# Antibody Fv edits against a DUF4326 domain-containing protein

The target was a DUF4326 domain-containing protein from Actinomycetes.

Target sequence: MSERSPSLPEGTETWSEDERERARRVLAGRATAVNVRRNGPHRRLVPWLLSQDLLTYVGHRGGRHGWPESDFASPFVKQARTDRVAARDAYEEWLNGSPELLRRIDEGELAGRALGCWCAPEPCHAEVLARRAGRGAG

Starting Fv, numbered sequentially along each chain: VH: EVQLVESGGGLVQPGGSLRLSCAASGFDIDDYRIHWVRQAPGKGLEWVAYIFPEFGFTYYADSVKGRFTISADTSKNTAYLQMNSLRAEDTAVYYCARGRSFETSSATGFDYWGQGTLVTVSS VL: DIQMTQSPSSLSASVGDRVTITCRASQSIGVYLAWYQQKPGKAPKLLIYSFKKLQSGVPSRFSGSRSGTDFTLTISSLQPEDFATYYCQQYRFAGITFGQGTKVEIK

The two are predicted to dock like this:
């Protein structure tokens, strides 16, 4: 029925439906947030994304693998600990005041990428980035 | 200063094996995808494989899958390409190249390449 | 899976000429297009990444542009050191592919 759903690789039958859906989004050229936490909800999806070179990390330096600092990282980490929605909304206002970052997104730097963060599927800045990347999709 | 140096090329009979090395300096190969790209005499560039050493992920071109194995020894800051069941069409200069970093910046291409090592598969 | 069709396969030009090389992707690759220069006996050298961004140390006479899946490398005023073969490369997906190359020769 779906004409151009990219095929998921063998073995993904054991993934959660959320993981499979996010993989399909990325293969279809849509940006989506993913949680890079090793034992998190996307623990099978993230290694596959890295092996396919489809993941762009958008968080702060840290984690077990030593993720490097991203220019897209949220400055509202403390606020997110108490109110993730408010922090996400503050990030959106901050991003809208960041013309160089907006230009990079609008040119398609994040298009079709999984955007690695620590908070998906809960509200986070990666959702803001994914929505903006969708505006620039050609 | 970033540098990649290939070695291990030479003459081998069809069906034979060779192991190529890509010694890196000036950066940590853990942080980057390391690629092998080959170029047959008088021909264009053909991507062969990459490894992402931090995670041990590998990816191969269909033309070499099952015959070639890419690996890395991060303590020596060196990637390897084990080539088995070699065929005449594998004859090429083999380059290693630095790909995108661990943080996949969408911007970065293959910014550093080695000088290449020649592999000749001839009976 | 993604084919990169590069044209022309060769061209002759004089110093000072404006040179244009085209690369077409068989499907969308977004910004993930690079251009390389290769001189005989040497490794390729990255010129352009993210379809239009100049690599450090590359002269401003080189530029890249995009229209859909069509990508263009332009040399605004050809210099003696620019006689080389040029390759485009898609790197959106793990399966990297290169165009067939364009040899730029002295007229």
């Amino acid at each position: 029925m779906s004409e151009r759903s990219p095929s998921l690789p063998e073995g993904t039958e054991t993934w959660s439906e959320d993981e499979r859906e996010r993989a399909r989004r990325v293969l279809a050229g849509r940006a989506t947030a993913v949680n890079v936490r090793r034992n998190g909800p996307h623990r099978r999806l993230v290694p596959w994304l890295l092996s396919q070179d489809l993941l762009t990390y958008v968080g702060h330096r840290g984690g077990r693998h030593g993720w490097p600092e991203s220019d897209f990282a949220s400055p509202f980490v403390k606020q997110a600990r108490t109110d993730r929605v408010a922090a996400r909304d503050a990030y959106e206002e901050w991003l809208n005041g960041s013309p160089e970052l907006l230009r990079r997104i609008d040119e398609g730097e994040l298009a079709g990428r999984a955007l690695g963060c620590w908070c998906a599927p809960e509200p986070c800045h990666a959702e803001v980035l994914a929505r903006r990347a969708g505006r620039g999709a050609g | 200063e970033v540098q990649l140096v290939e070695s291990g090329g030479g003459l081998v009979q069809p069906g034979g094996s060779l192991r190529l090395s890509c010694a890196a300096s000036g950066f940590d190969i853990d942080d980057y995808r390391i690629h092998w790209v080959r170029q047959a005499p008088g021909k264009g560039l053909e991507w062969v494989a990459y490894i992402f050493p931090e995670f041990g992920f590998t990816y191969y071109a269909d033309s070499v899958k099952g015959r070639f194995t890419i690996s890395a020894d991060t303590s020596k800051n060196t990637a390897y390409l084990q080539m088995n069941s070699l065929r005449a069409e594998d004859t090429a200069v083999y380059y290693c190249a630095r790909g995108r970093s661990f943080e996949t910046s969408s911007a970065t291409g293959f910014d550093y390449w080695g000088q290449g090592t020649l592999v000749t598969v001839s009976s | 899976d993604i084919q990169m069709t590069q044209s022309p396969s060769s061209l002759s030009a004089s110093v000072g000429d404006r040179v244009t090389i085209t690369c077409r992707a068989s499907q969308s690759i977004g910004v993930y297009l690079a251009w390389y220069q290769q001189k005989p006996g040497k490794a390729p050298k990255l010129l352009i990444y993210s379809f239009k961004k100049l690599q450090s140390g590359v002269p401003s006479r080189f530029s890249g542009s995009r229209s859909g899946t069509d990508f263009t490398l332009t040399i605004s005023s050809l210099q003696p050191e620019d006689f080389a073969t040029y390759y485009c490369q898609q790197y959106r997906f793990a399966g990297i592919t290169f165009g067939q190359g364009t040899k730029v020769e002295i007229k």

All structures, and all gains, losses and neutral outcomes described here, were computed rather than measured.

## VH serine 105 to threonine

Changing VH serine 105 to threonine left predicted affinity about the same. In CDR-H3, serine had made no steady contact, whereas the slightly larger threonine packed against target Phe72. This brought no clear benefit, and the starting design remained the incumbent, the best design so far.

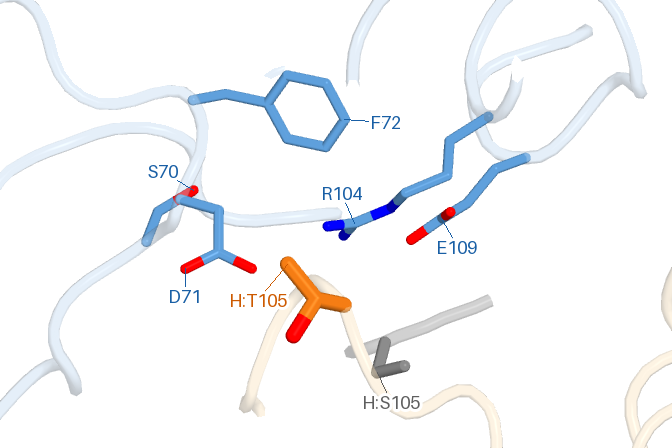
VH serine 105 (gray) to threonine (orange), with target Ser70, Phe72 and Glu109 in blue. Dashes in these pictures mark polar contacts in a single prediction; the text follows the consensus of the predictions, so the two can differ.

## VL tyrosine 32 to valine and arginine 92 to glutamine

The candidate combining VL tyrosine 32 to valine with arginine 92 to glutamine was predicted to bind far worse. Tyr32 in CDR-L1 had hydrogen-bonded to the backbone of target Glu109 and packed on Arg113, while Arg92 in CDR-L3 had only grazed the target. Valine lacks the reach and polar group for that bond, but the candidate could not be placed reliably and the edits were not separated. Both were dropped.

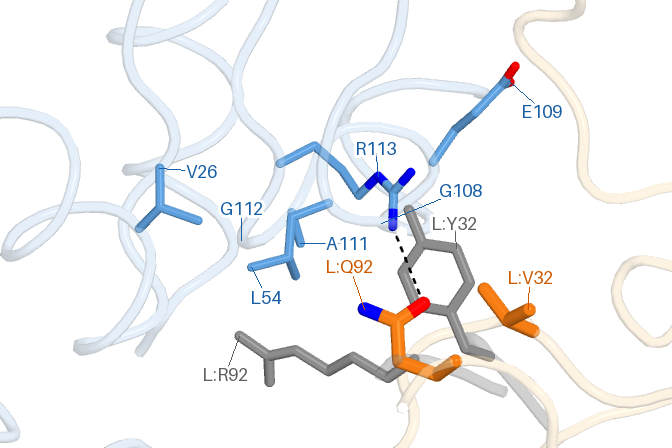
VL tyrosine 32 to valine and arginine 92 to glutamine, with target Val26, Glu109 and Arg113.

## VH glutamate 103 to arginine and alanine 107 to proline

With VH glutamate 103 to arginine and alanine 107 to proline, the modelled interface improved. Glu103 had packed on target Pro68, whereas arginine hydrogen-bonded to the backbone of target His65. Proline packed on target Glu109, where alanine had no stable contact. VL Ala94 lost its backbone hydrogen bond to target Gln52. Either arginine's long hydrogen-bond donor or a stiffer CDR-H3 could have helped, and the pair entered the incumbent together.

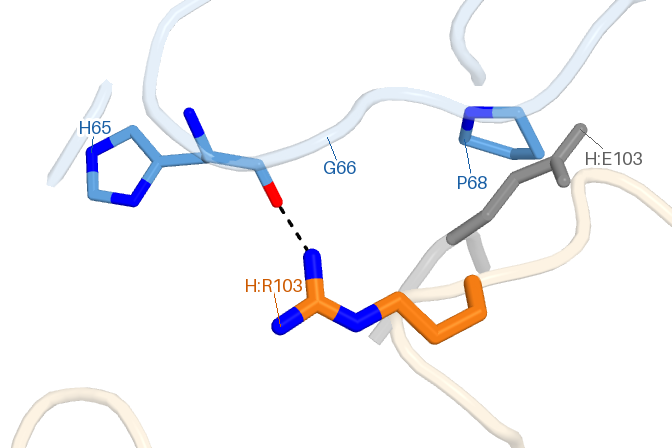
VH glutamate 103 to arginine, with the old binder overlaid on the new pose, beside target His65, Gly66 and Pro68.

## VH arginine 100 to glutamate

VH arginine 100 to glutamate was predicted to weaken binding. This CDR-H3 arginine had formed a salt bridge with target Asp53, despite lying near target Arg113. Glutamate instead set a negative charge beside Asp53, which probably outweighed the recovered bond between VL Ala94 and target Gln52. Arginine was retained.

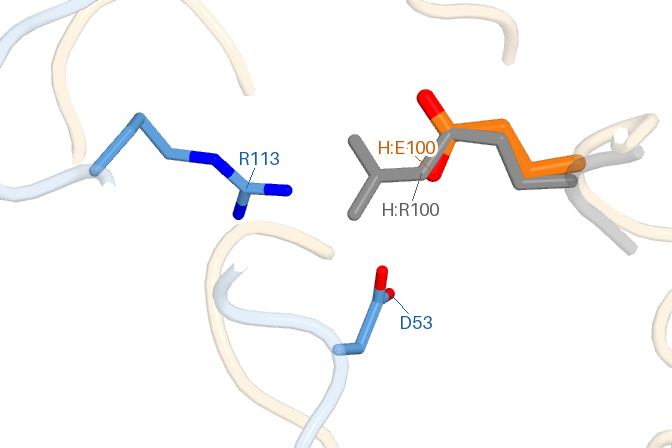
VH arginine 100 to glutamate, with target Asp53 and Arg113.

## VH phenylalanine 57 to isoleucine

The predicted effect of VH phenylalanine 57 to isoleucine was neutral. The CDR-H2 ring had covered target Pro47, Leu50 and Ser51, and the smaller isoleucine lost Pro47. VL Phe51 also left target Glu107, but VH Phe55 gained packing on target Trp67 and the VL Ala94 bond returned, possibly compensating. The incumbent stood.

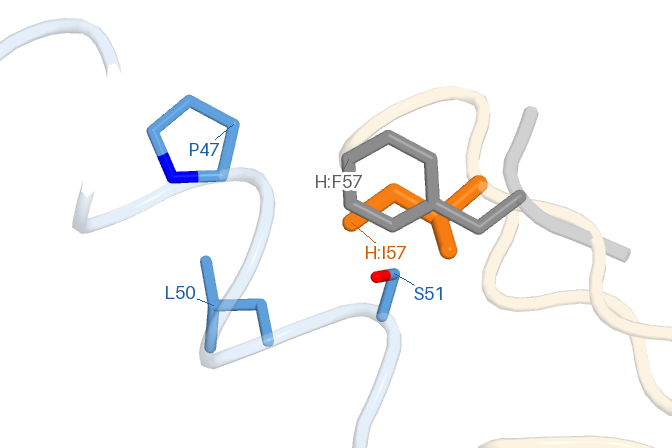
VH phenylalanine 57 to isoleucine, with target Pro47, Leu50 and Ser51.

## VL phenylalanine 51 to histidine

Predicted affinity held roughly level with VL phenylalanine 51 to histidine. The more polar ring gave up this CDR-L2 position's packing on target Glu107. Elsewhere, VH gained packing on target Trp67 and Pro68, while VH Arg100 lost its salt bridge and VH Phe102 and Arg103 lost contacts with target His65. These shifts may have offset one another, and the edit was not kept.

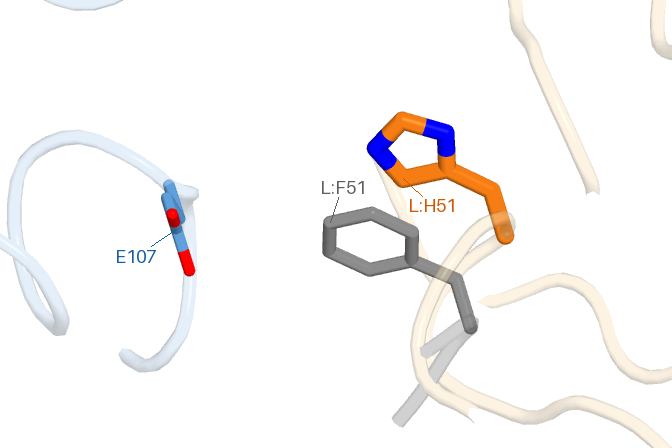
VL phenylalanine 51 to histidine, with target Glu107.

## VL glycine 30 to alanine

VL glycine 30 to alanine made little predicted difference. Glycine in CDR-L1 had brushed target Gly108, and alanine also brushed Ala111. The added methyl group apparently buried too little surface to matter. Although the VL Ala94 bond reappeared, the incumbent was unchanged.

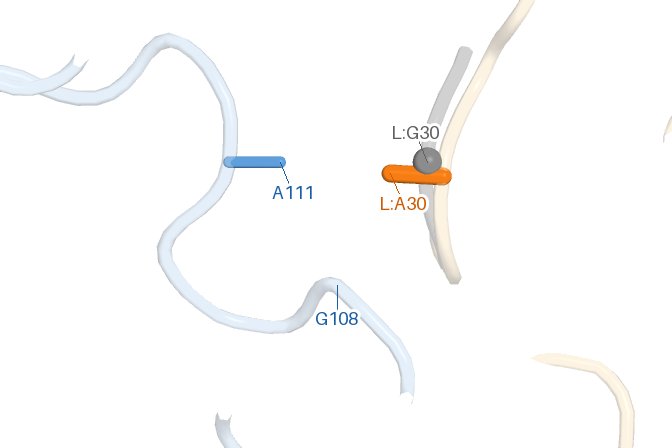
VL glycine 30 to alanine, with target Gly108 and Ala111.

## VH phenylalanine 57 to tryptophan

On changing VH phenylalanine 57 to tryptophan, the modelled interface deteriorated. Like isoleucine, tryptophan kept target Leu50 and Ser51 and lost Pro47, but VH Phe55 also lost its packing on target Leu50. The larger ring may have disturbed that neighbour, and regaining the VL Ala94 bond did not compensate. Phenylalanine stayed.

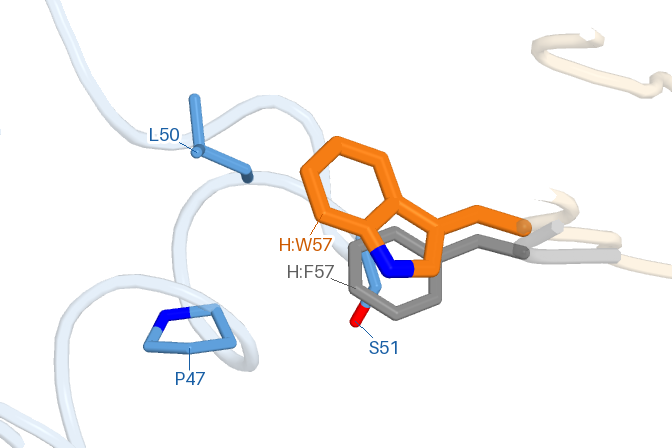
VH phenylalanine 57 to tryptophan, with target Pro47, Leu50 and Ser51.

## VH serine 105 to glycine

The candidate with VH serine 105 to glycine was predicted to bind about as well as the incumbent. Serine had lightly touched target residues including Thr56, Tyr57 and Ser70, whereas glycine made no lasting contact. The VL Ala94 bond again returned. Together with the threonine result, this suggested that the serine contributed little. The edit was not carried forward.

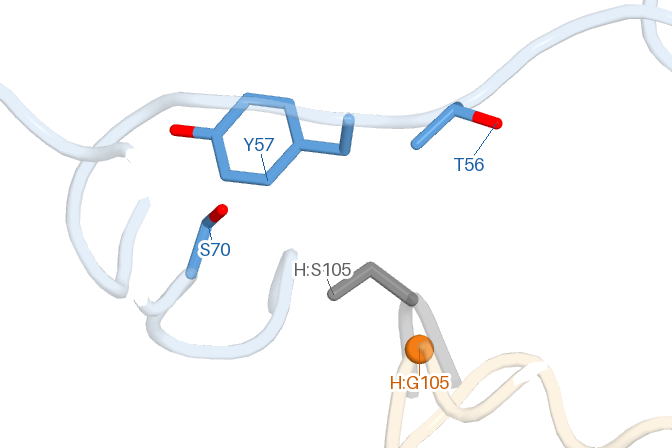
VH serine 105 to glycine, with target Thr56, Tyr57 and Ser70.

## VL tyrosine 32 to arginine

VL tyrosine 32 to arginine was predicted to strengthen binding. Arginine preserved the hydrogen bond to the backbone of target Glu109 and the packing on Arg113, although it replaced a hydrogen bond to Arg113 with a close like charge. VL Ala94 regained its bond to target Gln52. A positive charge may have suited the acidic stretch around target Glu107 and Glu109, but the contacts did not fully explain the gain. This candidate became the incumbent.

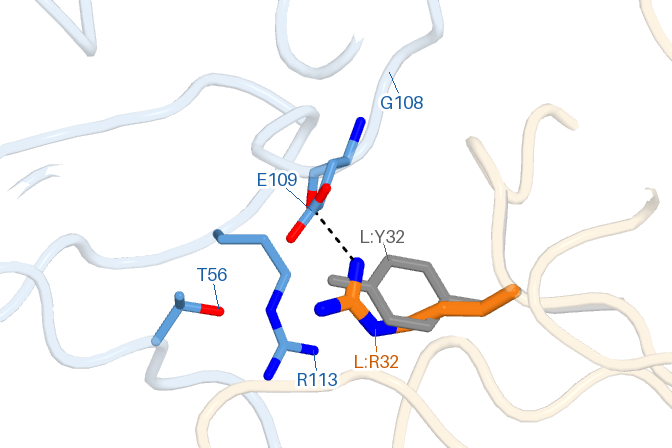
VL tyrosine 32 to arginine, with target Gly108, Glu109 and Arg113.

## VH phenylalanine 57 to isoleucine, with VL Arg32 present

When VH phenylalanine 57 to isoleucine was applied to the new incumbent, predicted affinity fell. Target Pro47 was again uncovered. This time VH Arg103 also lost its bond to target His65, and VL Val31 lost packing on target Glu107 and Glu109. New contacts from VH Glu54, Phe55 and Arg100 did not make up the difference. The edit's cost thus appeared to depend on the rest of the interface, and it was discarded.

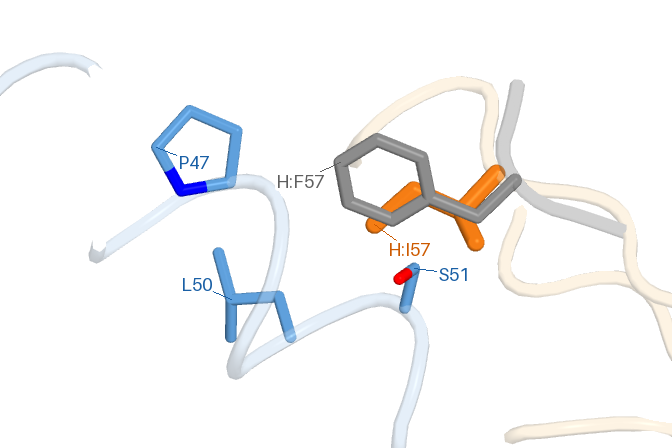
VH phenylalanine 57 to isoleucine, with target Pro47, Leu50 and Ser51.

## VH tyrosine 59 to phenylalanine

VH tyrosine 59 to phenylalanine left the modelled interface essentially as good as before. Both rings packed on target Gln52, suggesting that the hydroxyl was dispensable at this CDR-H2 position. The incumbent kept tyrosine.

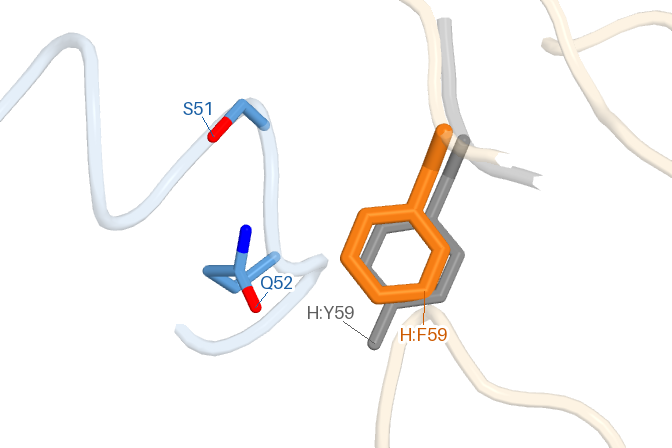
VH tyrosine 59 to phenylalanine, with target Ser51 and Gln52.

## VH arginine 33 to lysine and serine 105 to isoleucine

Together, VH arginine 33 to lysine and serine 105 to isoleucine had a strongly negative predicted effect. In CDR-H1, lysine kept the packing and salt bridge with target Asp53 but lost the hydrogen bond to the Leu50 backbone. Isoleucine, like serine, only skimmed target Glu69. Arginine's branched head may be needed to engage Asp53 and Leu50 at once, although a penalty from isoleucine could not be excluded. Neither edit was kept.

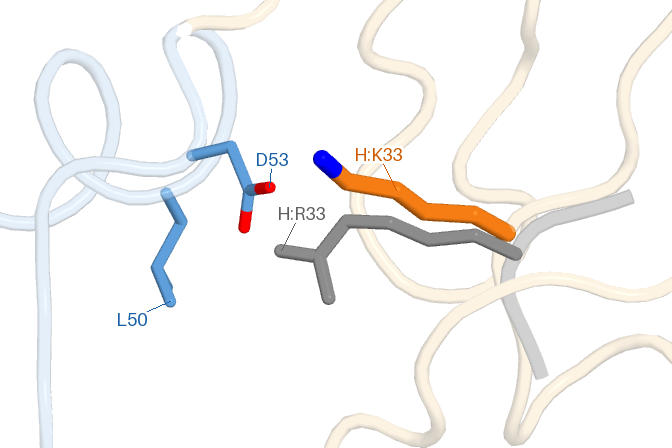
VH arginine 33 to lysine, with target Leu50 and Asp53.

## VH proline 107 to tyrosine and VL phenylalanine 93 to glycine

Pairing VH proline 107 to tyrosine with VL phenylalanine 93 to glycine produced no clear change in predicted affinity. Proline had only grazed target Glu109 in this incumbent, whereas tyrosine hydrogen-bonded to target Thr56 and the Leu55 backbone. Glycine gave up the CDR-L3 ring's packing on target Leu54, and VL Arg92 gained a bond to the backbone of target Val26. Gains and losses may have cancelled, and the incumbent remained.

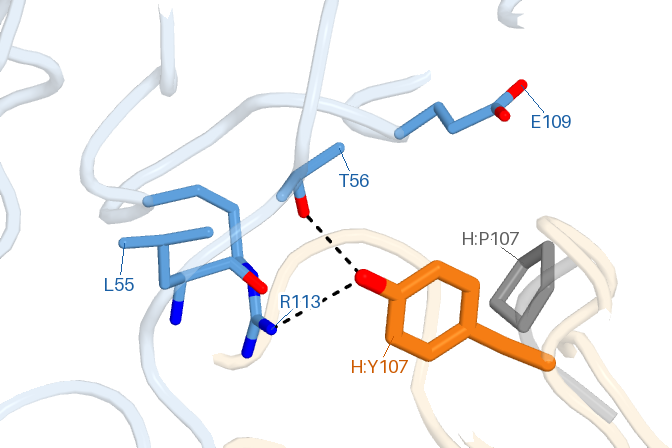
VH proline 107 to tyrosine, with target Leu55, Thr56 and Glu109.

## VL arginine 92 to lysine

Predicted affinity rose with VL arginine 92 to lysine. Both residues hydrogen-bonded through their own backbone to target Arg113, so the contacts did not explain the gain. The slimmer lysine may have fitted more easily while preserving the charge. It was carried into the incumbent.

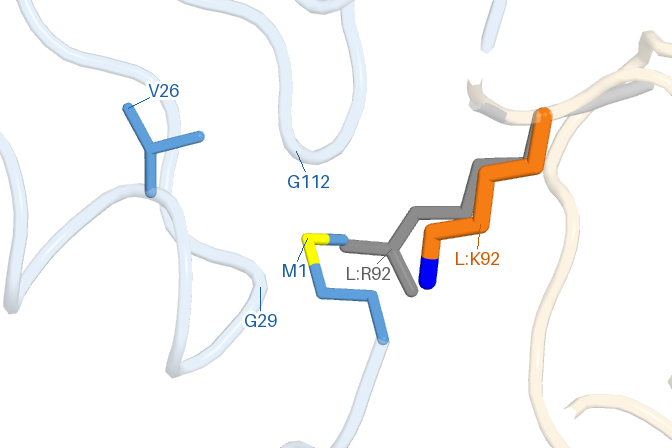
VL arginine 92 to lysine, with target Val26, Gly29 and Gly112.

## VH tyrosine 50 to glutamate

With VH tyrosine 50 to glutamate, the modelled interface deteriorated sharply. This CDR-H2 tyrosine had hydrogen-bonded to the backbone of target Ser51. Glutamate made no stable contact, and VH Tyr59 lost its packing on target Gln52. The shorter, charged side chain probably could neither donate that bond nor support the neighbouring ring. Tyrosine was retained.

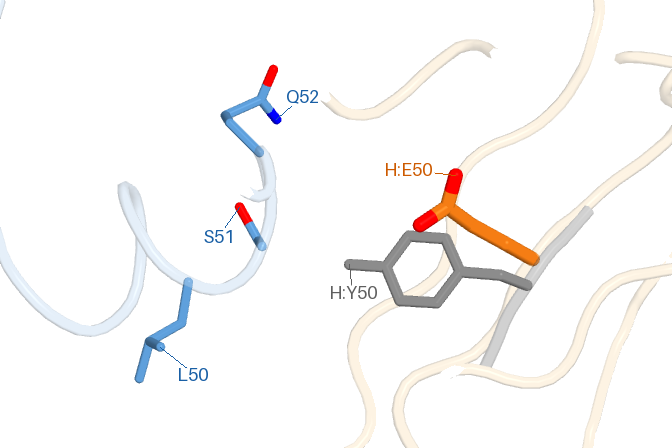
VH tyrosine 50 to glutamate, with target Leu50, Ser51 and Gln52.

## VL lysine 52 to isoleucine

VL lysine 52 to isoleucine was predicted to weaken binding greatly. Lysine in CDR-L2 had formed a salt bridge with target Glu107 while lying near target Arg103, and isoleucine had no persistent contact. The bridge was apparently worth much more than the nearby repulsion cost. The edit was dropped.

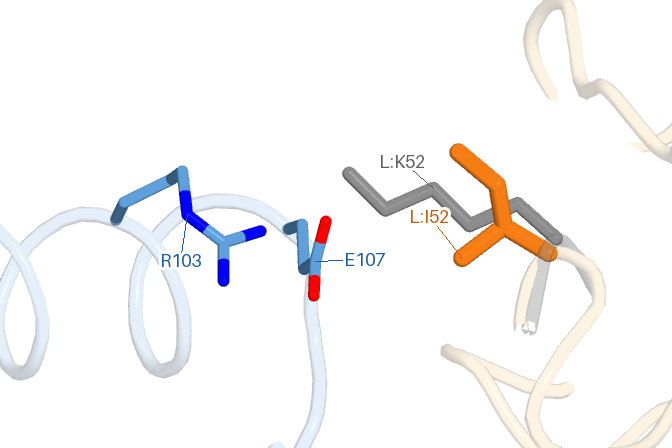
VL lysine 52 to isoleucine, with target Arg103 and Glu107.

## Final design

The best design carried VH glutamate 103 to arginine, VH alanine 107 to proline, VL tyrosine 32 to arginine and VL arginine 92 to lysine. It was predicted to bind far better than the starting Fv, with a confidently modelled interface.

Final sequence: VH: EVQLVESGGGLVQPGGSLRLSCAASGFDIDDYRIHWVRQAPGKGLEWVAYIFPEFGFTYYADSVKGRFTISADTSKNTAYLQMNSLRAEDTAVYYCARGRSFRTSSPTGFDYWGQGTLVTVSS VL: DIQMTQSPSSLSASVGDRVTITCRASQSIGVRLAWYQQKPGKAPKLLIYSFKKLQSGVPSRFSGSRSGTDFTLTISSLQPEDFATYYCQQYKFAGITFGQGTKVEIK

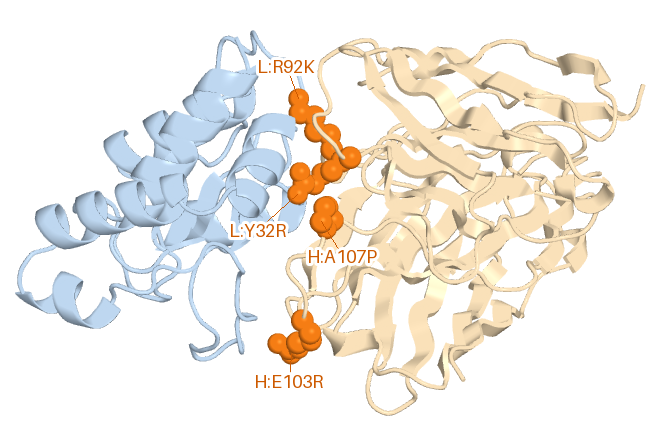
The final complex, with the target pale blue, the binder pale orange and side chains that differ from the start as orange spheres.

## What the predictions favored

The predictions favored positive side chains facing the target's acidic residues: VH Arg33 and Arg100 at Asp53, and VL Lys52 at Glu107. They also favored long hydrogen-bond donors reaching the target's backbone, with VH Tyr50 at Ser51, VH Arg103 at His65 and Gly66, and VL Arg32 at Glu109. Lysine was preferred to arginine at VL 92.

Aromatic rings supplied much of the packing. Phenylalanine suited VH 57, over target Pro47, Leu50 and Ser51, and either tyrosine or phenylalanine served at VH 59, against target Gln52. VH Phe55 and Phe102 packed on target His65 but were never varied. VH 105 and VL 30 tolerated small substitutions without benefit.

The predictions argued against glutamate at VH 50 or 100, tryptophan or isoleucine at VH 57, and losing the charge at VL 52. Lysine at VH 33 and valine at VL 32 were also suspect, although each was tested only alongside another edit.